The starting design was a 77-residue minibinder with two helices and an N-terminal loop, set against the FAD assembly factor SdhE from Enterobacterales.

Target: MKNNEKSRILWACRRGMLELDIIIMRFFKKKYDHISYHQQKLFIELLKCDDIDLFNWIINRHKPQNIKLQHIIQLIHQNNSLYYI

Starting binder: GKTLNQMSRLELLQYVLRLFLEELRDLFAERRRAKKRVKREGTKESKSDLKNVKDEIEWTKEQIVEAISRIEKILAQ

Predicted starting complex, target first:
């Protein structure tokens, strides 16, 4: 992935919410290059959603109405459940 | 292990702090590699990449300070 594209996506990961920022950013850095192109597009679309929706879906684990977003959010959840104890 | 919504507020902040500390460690390694690339290549792109990593380090440090502040407030209650 080109450094310019990476920088633009990392900028979009910064939402101004402590919990959200680190969880989204580390998913991008660790998993983005290893998921399908379709799921990469969904991640970019997810970053276009507002911060309150993202917090509720990712932190509070509420489900979005959009079933396609549920799939990429599940991958984000999977990344976090593997890293804490 | 717990999922995020099963964590107390304190547990979530402690988890978040650990993630930021891991990120800072990874960024220090990235900075070392970016510095070597600037010495080797000296391109505008390599210098820009080093600047971006330095900016990420400073932002990450700010988030760590904020996470610690929130944890201290909870523990003082």
């Amino acid at each position: 992935m080109k450094n310019n594209e990476k920088s633009r996506i990392l900028w979009a990961c910064r939402r101004g919410m402590l919990e959200l920022d680190i969880i989204i950013m580390r998913f991008f850095k660790k998993k983005y290059d290893h998921i399908s192109y379709h799921q990469q597009k969904l991640f970019i679309e997810l970053l276009k959603c507002d911060d309150i929706d993202l917090f509720n879906w990712i932190i509070n684990r509420h489900k979005p109405q959009n079933i396609k977003l549920q799939h990429i959010i599940q991958l984000i959840h999977q990344n976090n459940s593997l890293y804490y104890i | 292990g717990k999922t995020l919504n099963q964590m107390s507020r304190l547990e979530l902040l402690q988890y978040v702090l650990r993630l930021f500390l891991e990120e800072l460690r990874d960024l220090f390694a990235e900075r070392r590699r970016a510095k070597k690339r600037v010495k080797r290549e000296g391109t505008k792109e390599s210098k820009s990449d080093l600047k971006n990593v330095k900016d990420e380090i400073e932002w990450t440090k700010e988030q760590i300070v904020e996470a610690i502040s929130r944890i201290e407030k909870i523990l003082a209650q």

The binder's first helix laid V16, L19 and F20 on a hydrophobic patch around target L18 and I22, with acidic residues facing target R26 and K29. Its loop lay along target N60, R61 and Y84, and its second helix reached from target N3 to E19. Nothing here was measured: all structures and outcomes came from structure prediction. Each trial was compared with the parent sequence, the best design up to that point.

## Trial 1: N5E, V16H

N5E with V16H sent computed binding sharply down. No reliable pose emerged. V16 had nestled against target L18, E19 and I22, where a larger, polar histidine might fit poorly, but N5E could also have contributed.

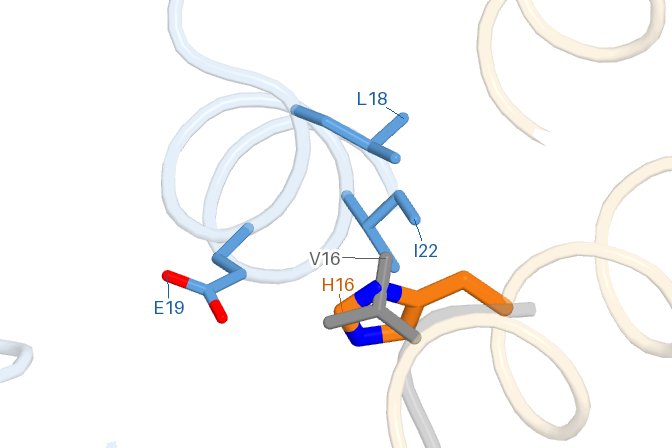
V16H beside target L18, E19 and I22, with the old side chain gray, the new one orange and target residues blue. Throughout, dashed lines are the polar contacts of just the one model drawn; a bond that most other predictions lack is treated as absent in the text.

## Trial 2: K2F, T3Y, Y15L, Q63M

Together, K2F, T3Y, Y15L and Q63M were computed to be highly unfavorable. Neither new aromatic residue held onto the target. Binder L15 touched target Y83 but lacked tyrosine's hydrogen bond to N80, and the salt bridges to target R26 disappeared.

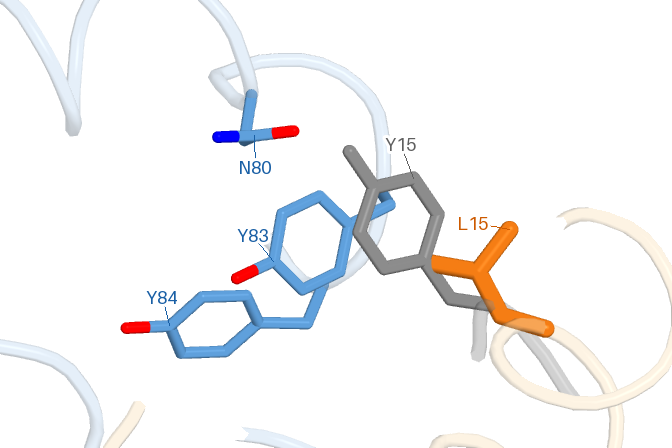
Y15L with target N80, Y83 and Y84.

## Trial 3: K2Q, L12E, F20K, E56G

The variant with K2Q, L12E, F20K and E56G was expected to be a far weaker binder. Its placement was uncertain. Plausible liabilities included a glutamate near target E19, a lysine on the hydrophobic patch, and a glycine unable to pair with target K29.

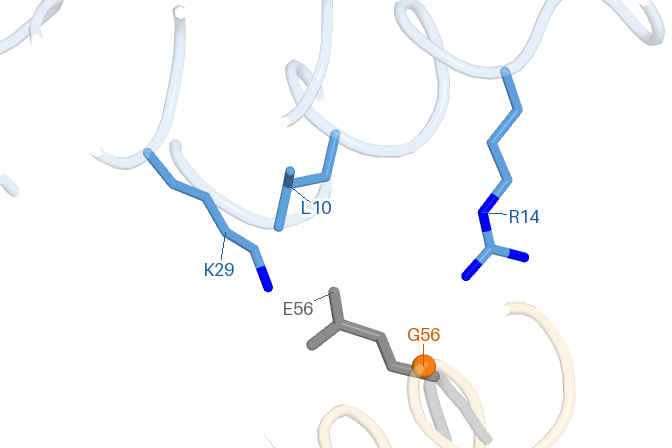
E56G, overlaid on the parent's pose, with target L10, R14 and K29.

## Trial 4: N5D

N5D alone was predicted to be beneficial. Aspartate kept asparagine's packing against target N60 and R61, adding a salt bridge to R61 and a backbone hydrogen bond with I59. A negative charge on a similarly sized side chain probably secured the loop. This became the parent sequence.

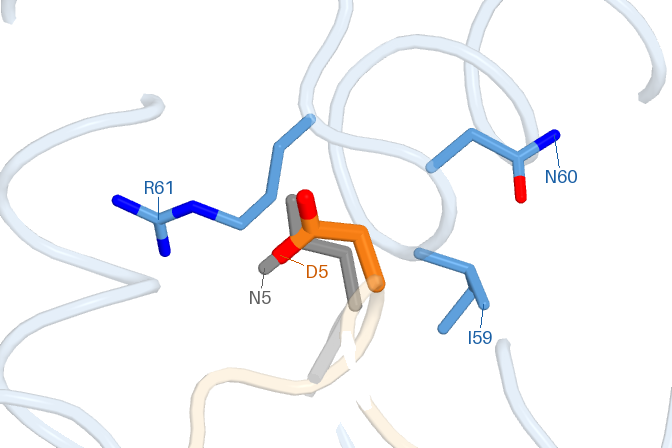
N5D with target I59, N60 and R61.

## Trial 5: Y15F, D26E, W59Y, Q63S

With Y15F, D26E, W59Y and Q63S, computed binding went up. Binder F15 gave up the hydrogen bond to target N80 and lay against Y83 and Y84. The longer E26 reached target K30 as well as R26, Y59 hydrogen-bonded to target D21, and S63 only grazed target L18. All four edits were carried forward, their separate contributions unknown.

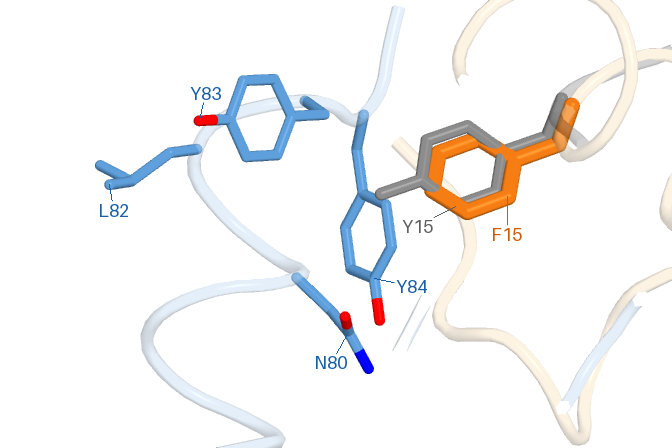
Y15F with target N80, L82, Y83 and Y84.

## Trial 6: L4W, V16M

L4W plus V16M was predicted to bind much more weakly. Binder M16 kept valine's partners, but W4 traded target I59 and Y84 for E19 and I23. Neighboring D5 lost its backbone hydrogen bond, suggesting that the bulky ring displaced the loop.

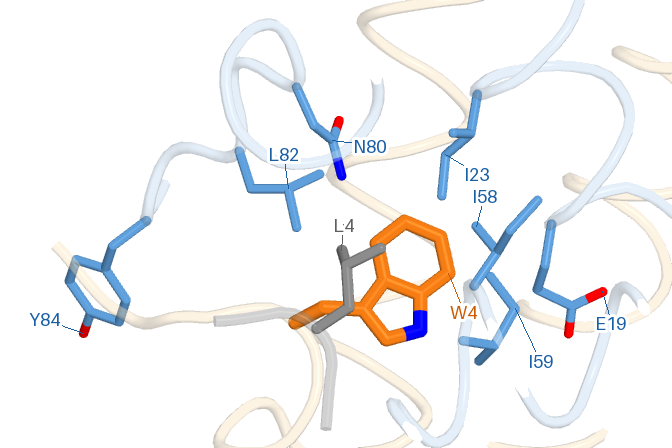
L4W with target E19, I23, I59 and Y84.

## Trial 7: E22I, E66R

The pair E22I and E66R was computed to be favorable. Binder position 22 remained marginal, while R66 kept the contact with target L18 and added a hydrogen bond to the G16 backbone, plausibly through arginine's reach. Binder R18 also met target I85, and D55 paired with target R14. Both edits entered the parent sequence.

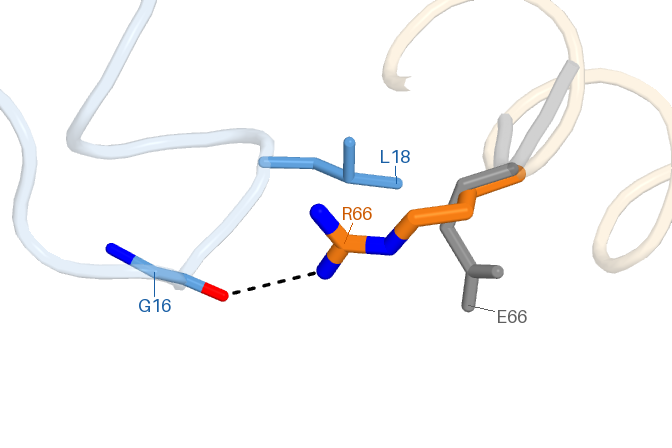
E66R with target G16 and L18.

## Trial 8: E30Y, R37Y

E30Y and R37Y were predicted to be neutral. The original residues had only brushed target K29 and N3, and neither tyrosine found a lasting partner. The parent sequence was kept.

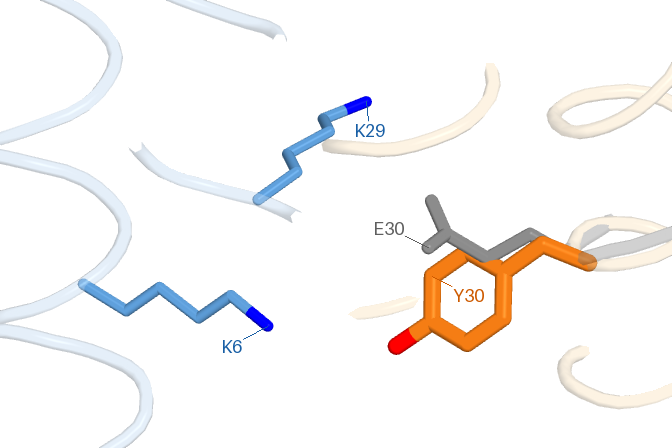
E30Y with target K6 and K29.

## Trial 9: K2F, F20Y, I22T, E23Q

Computed binding went down with K2F, F20Y, I22T and E23Q. Binder Y20 added a hydrogen bond to the target L18 backbone, but uncharged Q23 replaced salt bridges to target R26 and K29 with a hydrogen bond to R26. That exchange may have mattered, though it was not tested alone.

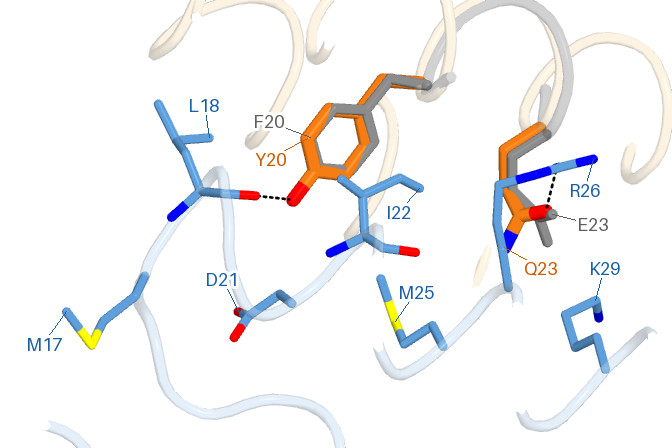
E23Q and F20Y with target L18, I22, R26 and K29.

## Trial 10: L19V, Y59N

L19V with Y59N was predicted to be strongly deleterious. Binder V19 still touched target I22 and Y83, though its shorter side chain may have filled the space less well. Binder N59 lost target D21 and scarcely reached R14.

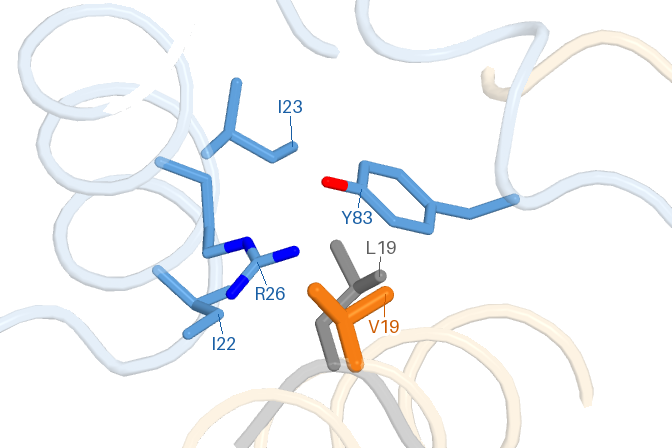
L19V with target I22, I23, R26 and Y83.

## Trial 11: L19Y

On its own, L19Y was expected to make a far weaker binder. The complex could not be modelled with confidence. Leucine had sat against target I22 and Y83, a site probably too cramped for a ring with a polar hydroxyl.

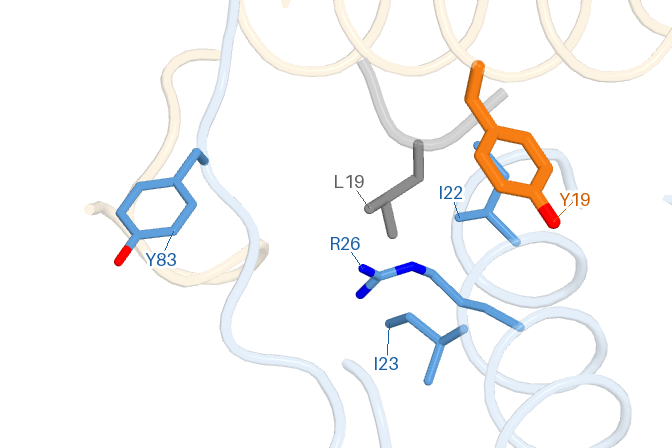
L19Y with target I22, I23, R26 and Y83.

## Trial 12: F20Y, E45A, N52D, Y59L

F20Y, E45A, N52D and Y59L left computed binding about level. Binder Y20 kept its packing and again bonded to the target L18 backbone, while D52 lost target S7 and L59 lost target D21. Either those contacts were dispensable or gains offset losses. The parent sequence stayed.

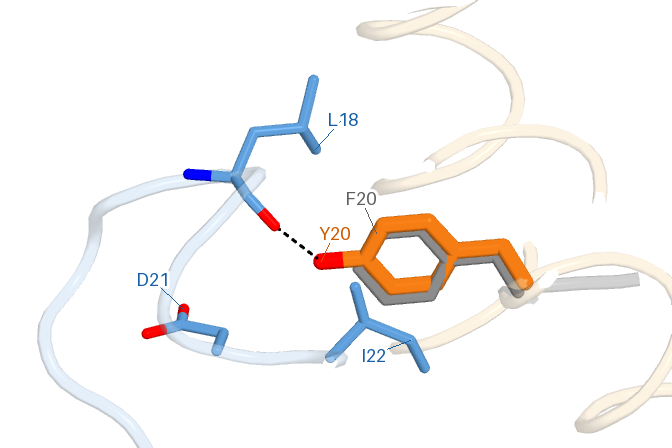
F20Y with target L18, D21 and I22.

## Trial 13: T3E, L4I, F20A, A76K

The combination of T3E, L4I, F20A and A76K was computed to be very unfavorable. Binder E3 gained a salt bridge to target R61, I4 kept leucine's partners, and K76 stayed off the interface. However, A20 no longer reached target L18, possibly leaving a hydrophobic gap, and the loop's backbone bond to target I59 vanished.

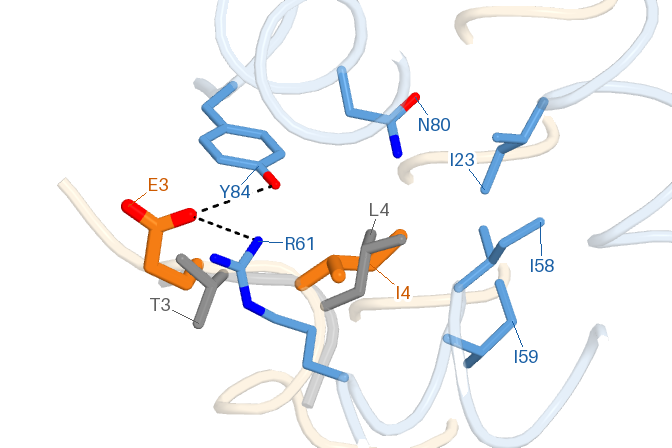
L4I and T3E with target I59, R61 and Y84.

## Trial 14: D5N, F15Y, F20A, R66K

A variant carrying D5N, F15Y, F20A and R66K was predicted to bind more weakly. Binder Y15 recovered the hydrogen bond to target N80, but the other edits removed the salt bridge to target R61, the bond to G16 and some packing on L18.

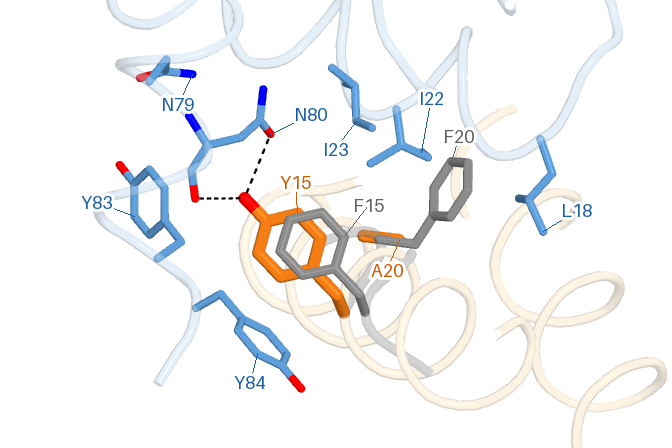
F15Y and F20A with target L18, I22, N80, Y83 and Y84.

## Trial 15: D5E, R18A, E30Q, D55N

Computed binding dropped steeply with D5E, R18A, E30Q and D55N. Binder E5 kept its charge yet lost the salt bridge to target R61 and the backbone bond with I59, suggesting that length mattered too. Binder A18 let go of target Y83 and I85, and N55 lost the salt bridge to target R14.

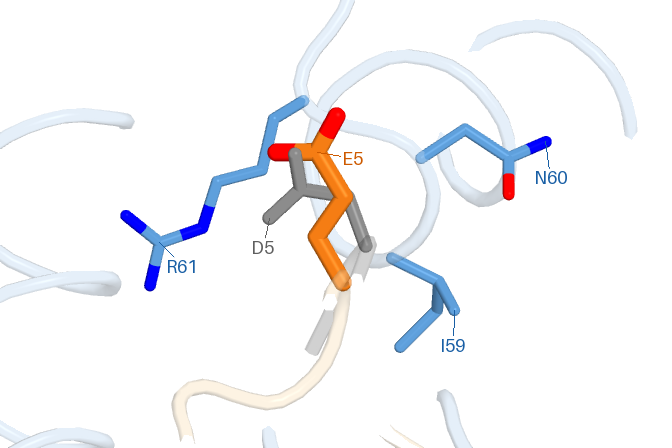
D5E with target I59, N60 and R61.

## Trial 16: R18W, L19Y, F20D, Y59F

R18W, L19Y, F20D and Y59F were together predicted to be severely deleterious. No dependable pose was found. L19Y had done as much alone, and F20D put a charge where phenylalanine had covered target L18 and I22.

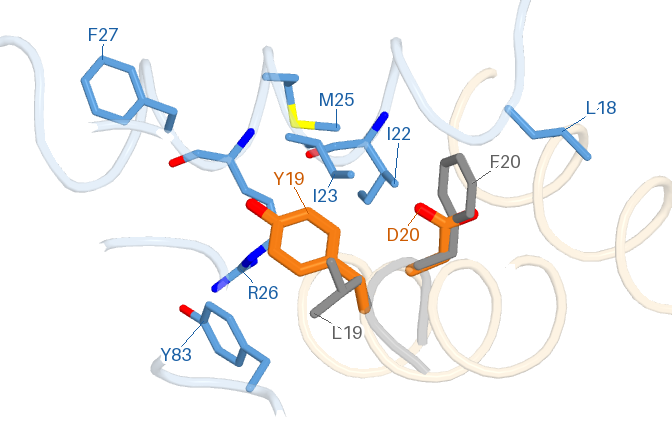
L19Y and F20D, overlaid on the parent's pose, with target L18, I22, R26 and Y83.

## Trial 17: L4A

The single edit L4A was expected to give a weaker binder. Alanine lost leucine's hold on target I59 and Y84, and binder T3 and D5 shed contacts too. Leucine thus appeared to anchor the surrounding loop.

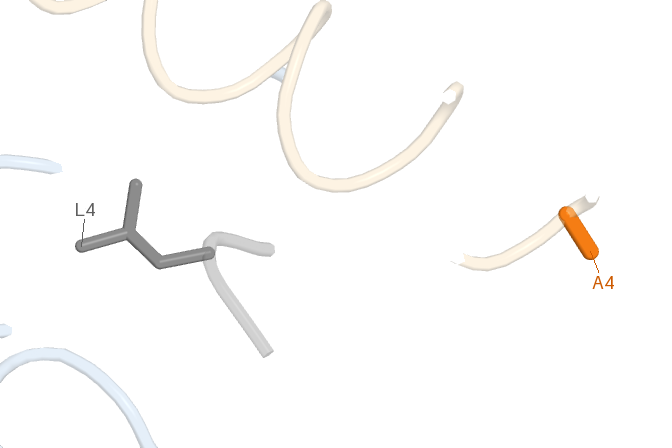
L4A, with the old binder overlaid on the new pose and no target residue near enough to draw.

## Trial 18: L4I, E23T, D49L, Y59W

With L4I, E23T, D49L and Y59W, computed binding was essentially unchanged. Binder I4 retained target I59 and Y84, L49 still touched target N3, and W59 regained target M25. Binder T23 gave up its salt bridges but hydrogen-bonded to target R26, so charge there was not indispensable in this combination. The edits were not kept.

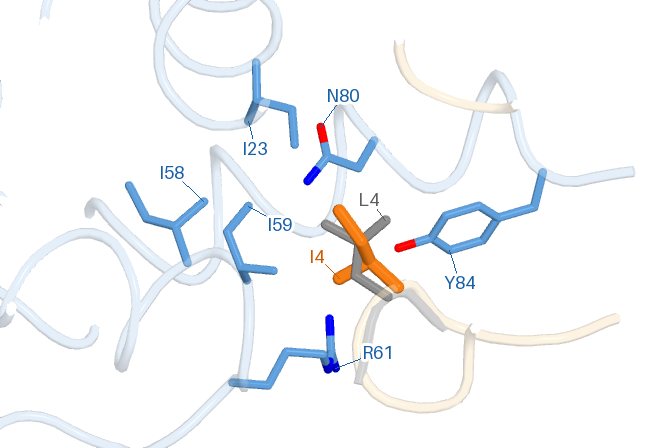
L4I with target I59, R61 and Y84.

## Trial 19: R18H

R18H was predicted to be neutral. Histidine lost arginine's contacts with the target Y83 backbone and I85, implying that they contributed little. The parent sequence was retained.

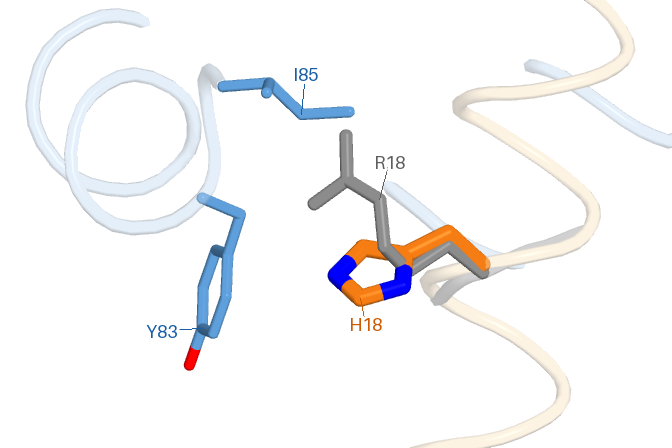
R18H with target Y83 and I85.

## What the predictions favor

The best design came from trial 7 and carried N5D, Y15F, E22I, D26E, W59Y, Q63S and E66R. It had a confidently modelled interface and was predicted to bind far more tightly than the start.

Final binder: GKTLDQMSRLELLQFVLRLFLIELRELFAERRRAKKRVKREGTKESKSDLKNVKDEIEYTKESIVRAISRIEKILAQ

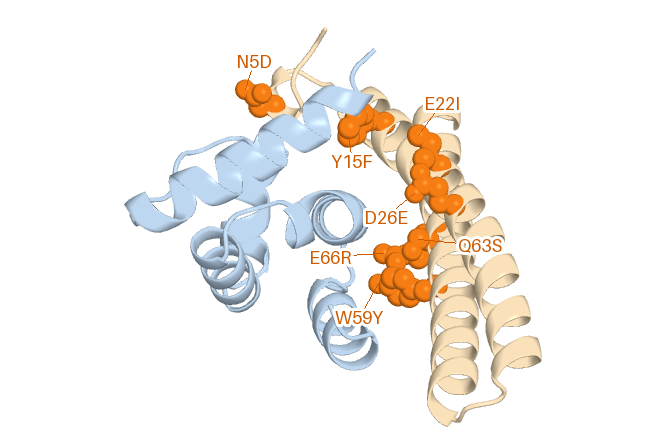
The final complex, with the target pale blue, the binder pale orange and side chains changed from the start as orange spheres.

The predictions favored a closely fitted hydrophobic core over target L18, I22, Y83 and Y84: phenylalanine at binder position 15, valine at 16, leucine at 19, and phenylalanine or possibly tyrosine at 20. In the loop, they favored leucine or possibly isoleucine at 4, against target I59 and Y84, and aspartate at 5, beside target R61. Only positions 4, 5, 18 and 19 were edited alone, so preferences elsewhere were less certain.

Around the core, the best design matched target R14, R26, K29 and K30 with acidic residues at binder positions 23, 26, 55 and 56, and reached the target G16 backbone with arginine at 66. Binder positions 18, 30, 37 and 59 tolerated some change.

The clearest edits to avoid were tyrosine at binder position 19 and alanine at 4. Tryptophan at 4, glutamate at 5, and small or charged residues at 20 appeared only in combinations predicted to weaken binding.